The surface this nanobody covers on a bacterial ArsR family transcriptional regulator has two parts: helices dotted with charged side chains, and two strands joined by a proline-rich loop. All structures and binding effects here come from computation, not measurement.

Target: MSKQRPSEICNVVATIRVIAGKWKPLILWHLFSGTRRFGELRRLMPEVTEKMLVQQLRELEADELVRREVYPQVPPKVEYSLTDHGRTIRPVLNQMSRWGQAQIERTGETHEGSEESVETVGARPRRKQAAR

Starting nanobody: QWQLVESGGGLVQAGGSLRLSCTASGFTLSIGMDGWYRQTAGNEREWVAFIDPLGTPYYADSVKGRFTISRDNAKNTVYLQMNSLKPEDTAVYYCATFDDEGESWENTKTYWGQGTPVTVSS

A model of the two together, with the target as the first chain:
């Protein structure tokens, strides 16, 4: 096989460098639904500290995935949105969500399979934890 | 109970410099939006400089390159360094902070300082 295996690994690493971290995928996810203020992002992700959210937003802006717009009026309005480039990551996040759903069902956490009716086959027969 | 206390105003000759300070109590500046505004007699307050929640500064065109806004989180204080002052900069300068935690931008709470006069003589 003459495929460029190192280049495929580098592609995955390039993606990870941009979206790695506990909060970056979630920030991007919330911005697909529209423009958000800093306080709105805080309320959507109450587990994130302000310091962490600041750092994550700075990094996403530096990677040109997120745009910040400032309207210096009274009161000022500071909004975050996806760039055109940032919008292109949606298929990646969609697949992460699908994989994550399957992983949650595999472990039997607190979620007992709201993925029924997905036409995709191959999911193991759902077995309720403790036969509930 | 919110309080903003401004200081550093006064009389200065054109070309001179002043540093304004605004210290907050009952509010943490590091999580808010903070700014300096100014008002001349008979006019509305106009923005001068603003720091957003990420700590990025913004300036009105009339002061860009001459004024620098900064924030010291350890002292809970925002500063306005004003260089190369012109008579047109004469105004009452107000510190303001804005609570961005509301569900709607229109409901953003605004807290103003008492104002500190700055006079630039020619």
């Amino acid at each position: 096989m003459s495929k460029q295996r190192p280049s495929e690994i580098c592609n995955v690493v390039a993606t990870i460098r941009v979206i790695a971290g506990k909060w970056k995928p979630l920030i991007l996810w919330h911005l697909f639904s529209g423009t958000r203020r800093f306080g709105e992002l805080r309320r959507l992700m109450p587990e994130v500290t302000e310091k962490m959210l600041v750092q994550q937003l700075r990094e996403l802006e530096a990677d040109e995935l997120v745009r910040r717009e400032v309207y210096p009026q009274v009161p000022p309005k500071v909004e975050y949105s996806l760039t055109d480039h940032g919008r292109t990551i949606r298929p990646v996040l969609n697949q992460m969500s699908r994989w994550g759903q399957a992983q949650i069902e595999r472990t039997g956490e607190t979620h007992e399979g709201s993925e029924e009716s997905v036409e995709t086959v191959g999911a193991r027969p759902r077995r309720k934890q403790a036969a509930r | 109970q919110w309080q903003l206390v401004e200081s550093g105003g006064g009389l200065v000759q054109a070309g001179g410099s002043l540093r304004l300070s605004c210290t907050a109590s009952g509010f943490t500046l590091s999580i808010g939006m903070d700014g300096w505004y100014r008002q001349t007699a008979g006019n509305e307050r106009e923005w001068v400089a603003f720091i957003d929640p990420l700590g990025t500064p913004y300036y009105a065109d009339s002061v860009k390159g001459r004024f620098t806004i900064s924030r010291d989180n350890a002292k809970n204080t925002v500063y306005l360094q004003m260089n190369s002052l012109k008579p047109e900069d004469t105004a009452v300068y107000y510190c303001a902070t804005f609570d961005d935690e509301g569900e709607s931008w229109e409901n953003t709470k605004t807290y103003w300082g008492q104002g500190t006069p700055v006079t630039v003589s020619s």

Numbering runs sequentially along each chain, without an antibody scheme, and residues belong to the nanobody unless assigned to the target. Each step mutates the reference, the best design so far.

I31 rests against target E50, F50 against target V70, P76 and V78, and T108 against target P75. If we introduce I31→F + F50→M + T108→Y, does binding go down?

Prediction: Yes, it drops sharply, and no reliable pose emerges. Three packing residues change together, so the cause stays open.

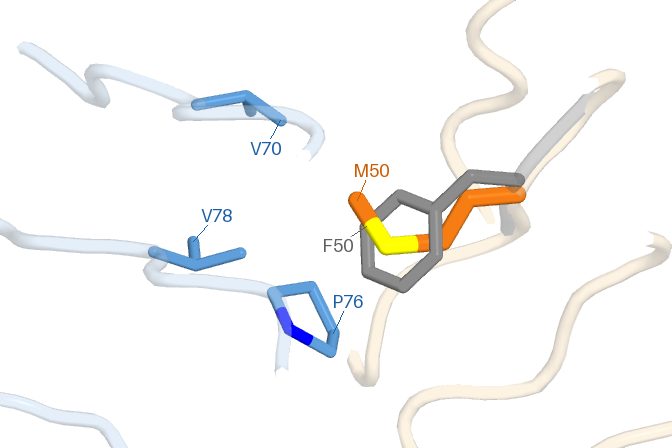
F50→M beside target V70, P76 and V78, with the old side chain gray, the new one orange and target residues blue. Dashes in these pictures mark polar contacts in a single prediction; the text follows the consensus of the predictions, so the two can differ.

With F50→L + T108→S, which shrinks two of those side chains, is binding tightened or loosened?

Prediction: Loosened, by the look of it. The pose is uncertain, but smaller residues may cover the target's valines and prolines less fully.

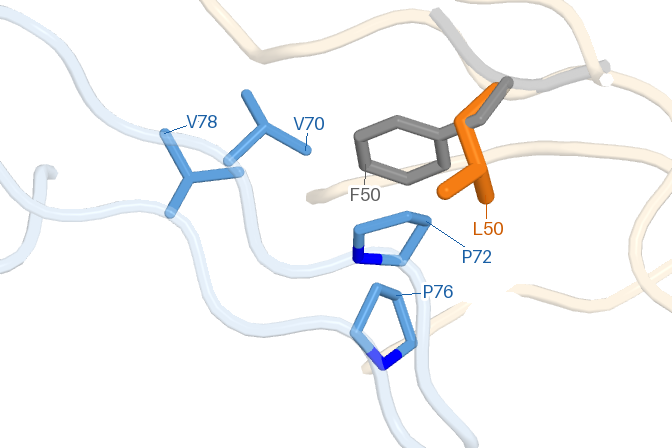
F50→L beside target V70, P72, P76 and V78.

In CDR3, E101 makes a backbone hydrogen bond with target R43 and lies near target E50. W105 touches target R37, Q73, P75 and K77 and hydrogen-bonds to the loop's backbone. Would skipping E101→S + W105→Y mean missing a better binder?

Prediction: Yes, it binds better and becomes the reference. S101 keeps the backbone bond and meets target G39, while Y105 hydrogen-bonds to target Q73 and the P75 backbone. Relieving repulsion between the glutamates may help, though neither mutation is tested alone.

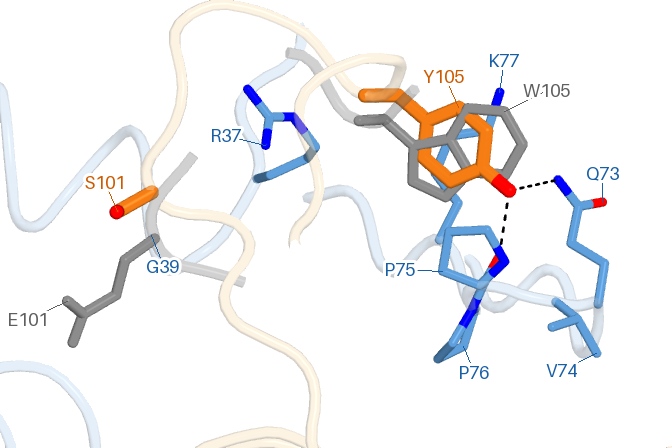
E101→S + W105→Y with target R37, G39, Q73, P75 and K77.

L29 in CDR1 has no lasting target contact, and G102 makes a backbone hydrogen bond with target R37. Does L29→V + G102→P lower binding?

Prediction: No, it holds about steady, and the reference stays. P102 bonds to and rests against target R43 instead. Contacts gained and lost elsewhere may cancel out.

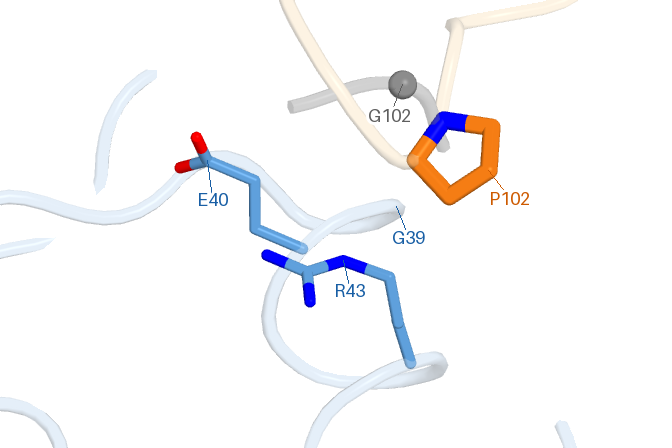
G102→P near target G39, E40 and R43.

In CDR2, F50 covers its hydrophobic patch and P53 touches target F38. Does F50→Y + P53→I tighten or loosen binding?

Prediction: It loosens greatly, leaving no dependable pose. A hydroxyl may suit that nonpolar patch poorly, or isoleucine may disturb CDR2.

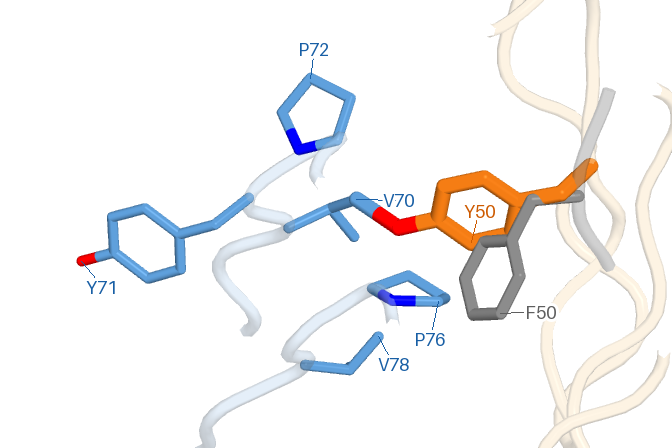
F50→Y among target V70, P72, P76 and V78.

I31 now makes a backbone hydrogen bond with target E50, while Y105 engages target Q73, P75 and K77. Would leaving out I31→H + Y105→Q cost us a better binder?

Prediction: No, binding declines. H31 leans on target E50. Q105 bonds to the loop's backbone but loses the bond to target Q73 and the packing against target P75, suggesting that a ring is useful here.

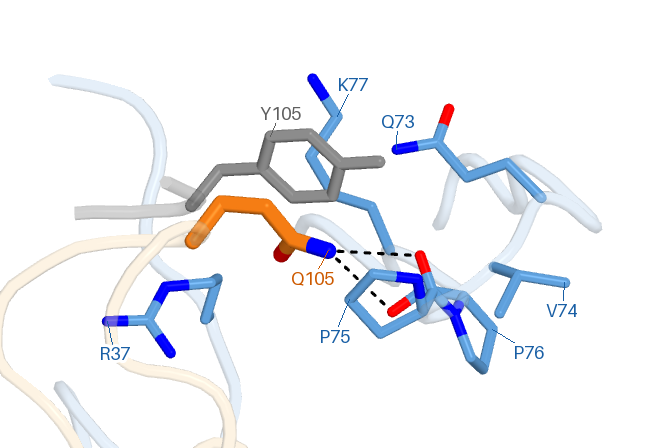
Y105→Q beside target Q73, P75, P76 and K77.

E103 makes a backbone hydrogen bond with target R37, S104 grazes that arginine, and Y105 lies along the target loop. If we introduce E103→V + S104→E + Y105→V, does binding fall?

Prediction: Yes, steeply. Without a trustworthy pose the reason is unclear, though valine probably cannot reach as far along the loop as tyrosine.

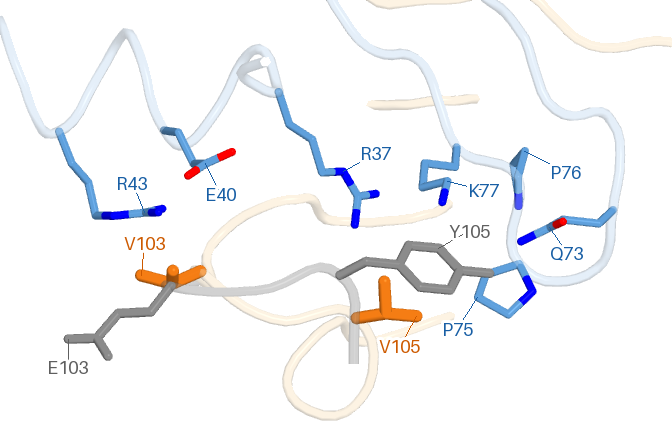
E103→V + Y105→V with target R37, R43, Q73 and P75.

D100 hydrogen-bonds with target R37 and G39, and Y105 with target Q73 and P75. With D100→A + Y105→F, is binding tighter or looser?

Prediction: Much looser, and the pose is unresolved. Both side chains lose their polar groups, which suggests that at least one of those groups matters.

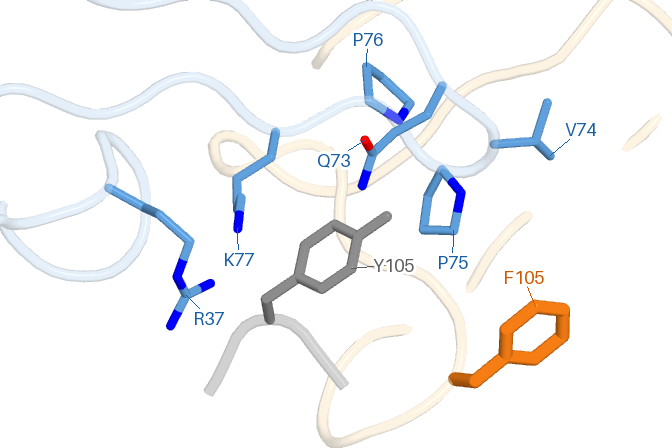
Y105→F, laid onto the earlier design's pose, near target R37, Q73 and P75.

G55 has no stable target contact, while F98 sits against target P75 and P76. Would passing over G55→A + F98→W mean missing an improvement?

Prediction: No, binding weakens. A55 brushes target R58 and W98 keeps both prolines, but framework W112 loses target V74. The larger ring may crowd its neighbors.

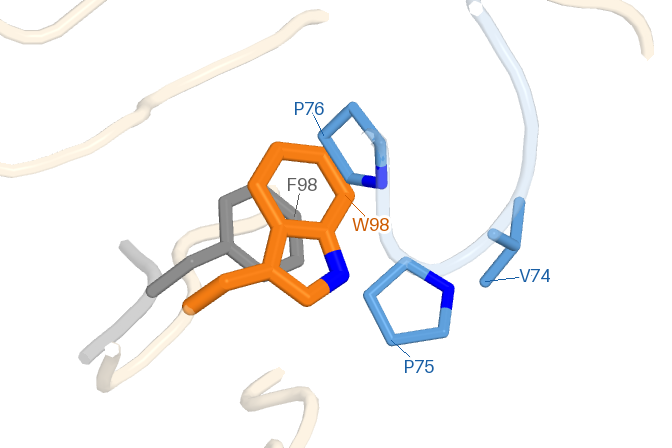
F98→W against target V74, P75 and P76.

D52 forms a salt bridge with target R68, and Y105 bonds to the target loop. Does binding go down with D52→Q + Y105→W?

Prediction: Yes, a long way, with no reliable pose. Tryptophan fits at 105 in the starting design, so removing the charge at 52 is the likelier cause.

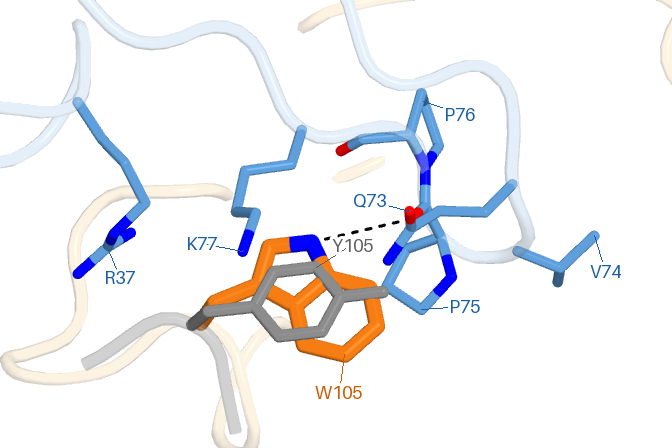
Y105→W beside target R37, Q73, P75 and K77.

P53 contacts target F38, and T108 contacts target P75. With P53→Q + T108→I, is binding tightened or loosened?

Prediction: Tightened, and this becomes the reference. Both residues keep their partners. Y58 gains a hydrogen bond to target R68, and D100 trades hydrogen bonds for a salt bridge with target R37. Isoleucine may suit the nonpolar proline better than threonine, but either mutation could be responsible.

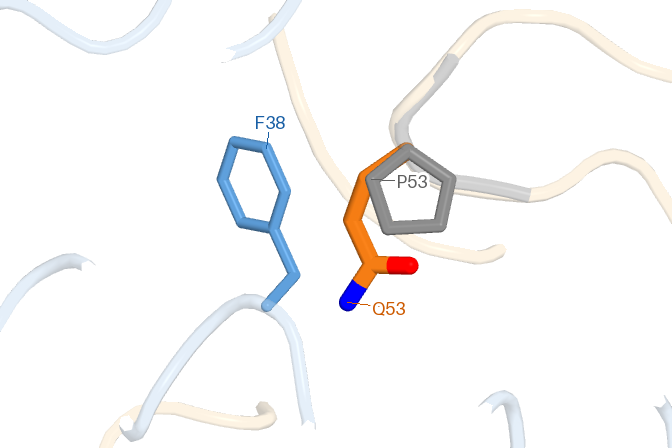
P53→Q beside target F38.

F98 lies against target P75 and P76, S104 skims target R37 and R43, and T110 just reaches target P75. Would omitting F98→R + S104→Q + T110→W lose us a better binder?

Prediction: No, binding declines severely, and no convincing pose is found. Placing a charge against two prolines is one plausible cause.

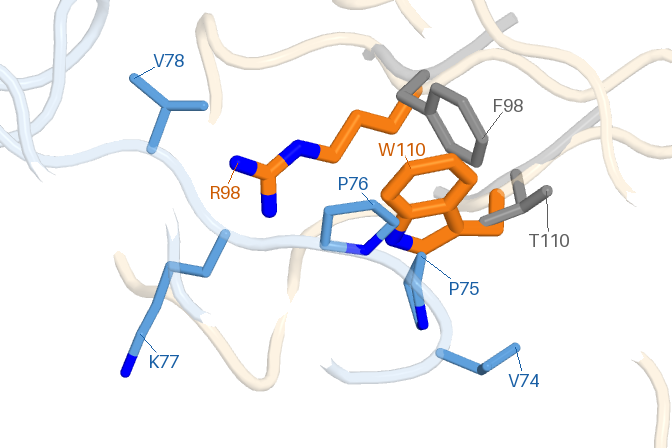
F98→R + T110→W along target V74 to V78.

F50 contacts target V70, P72, P76 and V78, and S101 has its backbone bond with target R43. If we introduce F50→Y + S101→Y, does binding drop?

Prediction: Yes, heavily. Y50 keeps most of the patch but loses target P72, while Y101 only grazes target G39 and R43. A buried hydroxyl at 50 or the lost backbone bond could explain it.

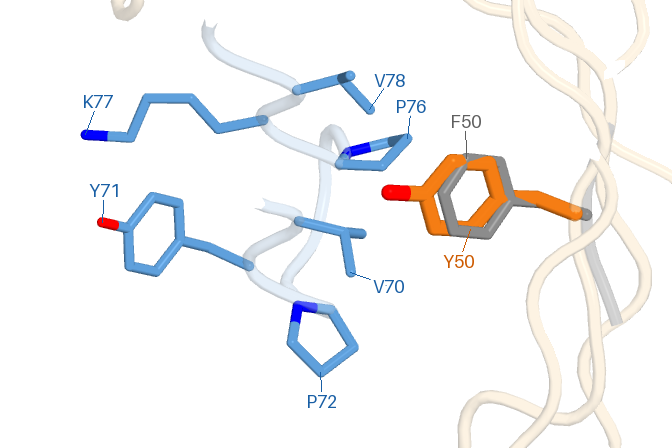
F50→Y with target V70, P72, P76 and V78.

I31 now touches target F38, E50, K51 and V54. T56 hydrogen-bonds to target R68, and S104 skims target R37 and R43. Does I31→N + T56→D + S104→Y tighten or loosen binding?

Prediction: It tightens, giving a new reference. D56 forms salt bridges with target R58 and R68, while N31 and Y104 make only glancing contact. Charge pairing is the likeliest reason, although it is not isolated.

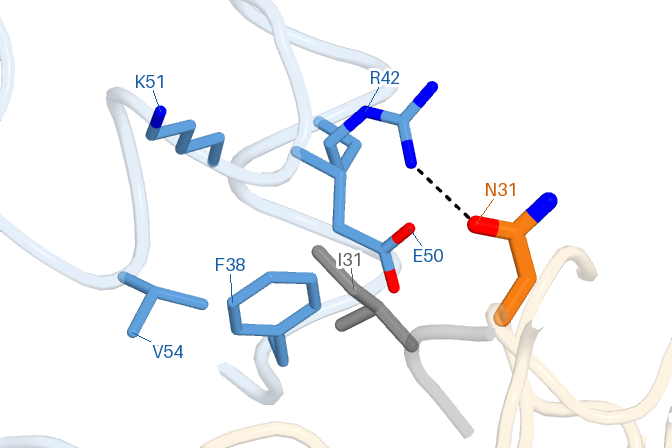
I31→N near target F38, E50, K51 and V54.

Q53 rests on target F38, while Y58 hydrogen-bonds to target R68 and touches target V70. Would dropping Q53→W + Y58→V mean missing a better binder?

Prediction: No, binding is far weaker. W53 adds contacts with target E50 and V54, but L54 loses that valine, V58 lacks the bond to target R68, and D56 sits near the like charge of target E61. CDR2 may have shifted unfavorably.

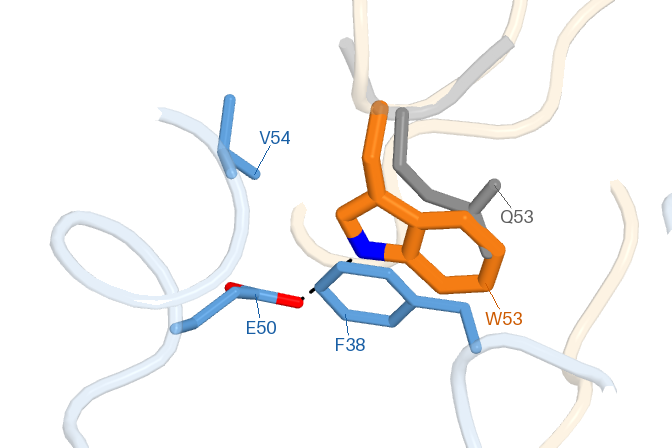
Q53→W with target F38, E50 and V54, the old binder laid onto the new pose.

The best design carries I31→N + P53→Q + T56→D + E101→S + S104→Y + W105→Y + T108→I. It has a confidently modelled interface and is predicted to bind far better than the start.

Final nanobody: QWQLVESGGGLVQAGGSLRLSCTASGFTLSNGMDGWYRQTAGNEREWVAFIDQLGDPYYADSVKGRFTISRDNAKNTVYLQMNSLKPEDTAVYYCATFDDSGEYYENIKTYWGQGTPVTVSS

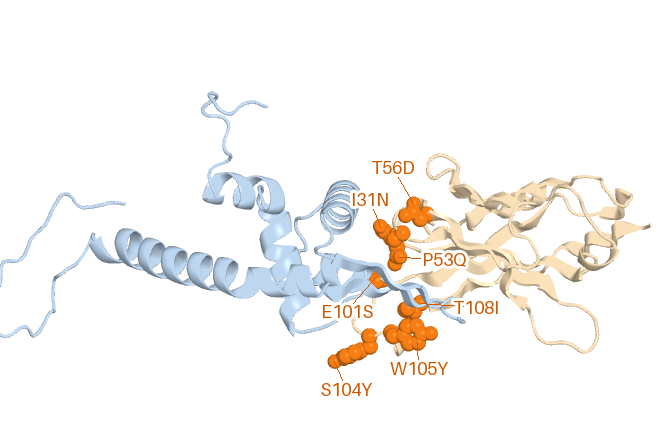
The final complex, with the target pale blue, the binder pale orange and side chains that differ from the start as orange spheres.

Against the target's strands and proline-rich loop, the predictions favor nonpolar cover from F50, F98 and I108, supported by framework Y37, W47 and W112. At 105 they favor a ring that can also hydrogen-bond, such as tyrosine. Elsewhere they favor acids facing arginines: D52 and D56 at target R68, D56 also at target R58, and D100 at target R37. L54 nestles against the helices, and Y58 adds a hydrogen bond to target R68.

Because every step combines mutations, the cautions are inferences. The predictions lean against replacing F50, putting extra bulk or charge at 98, neutralizing D52 or D100, giving up the polar ring at 58 or 105, and leaving an acid at 101 near target E50.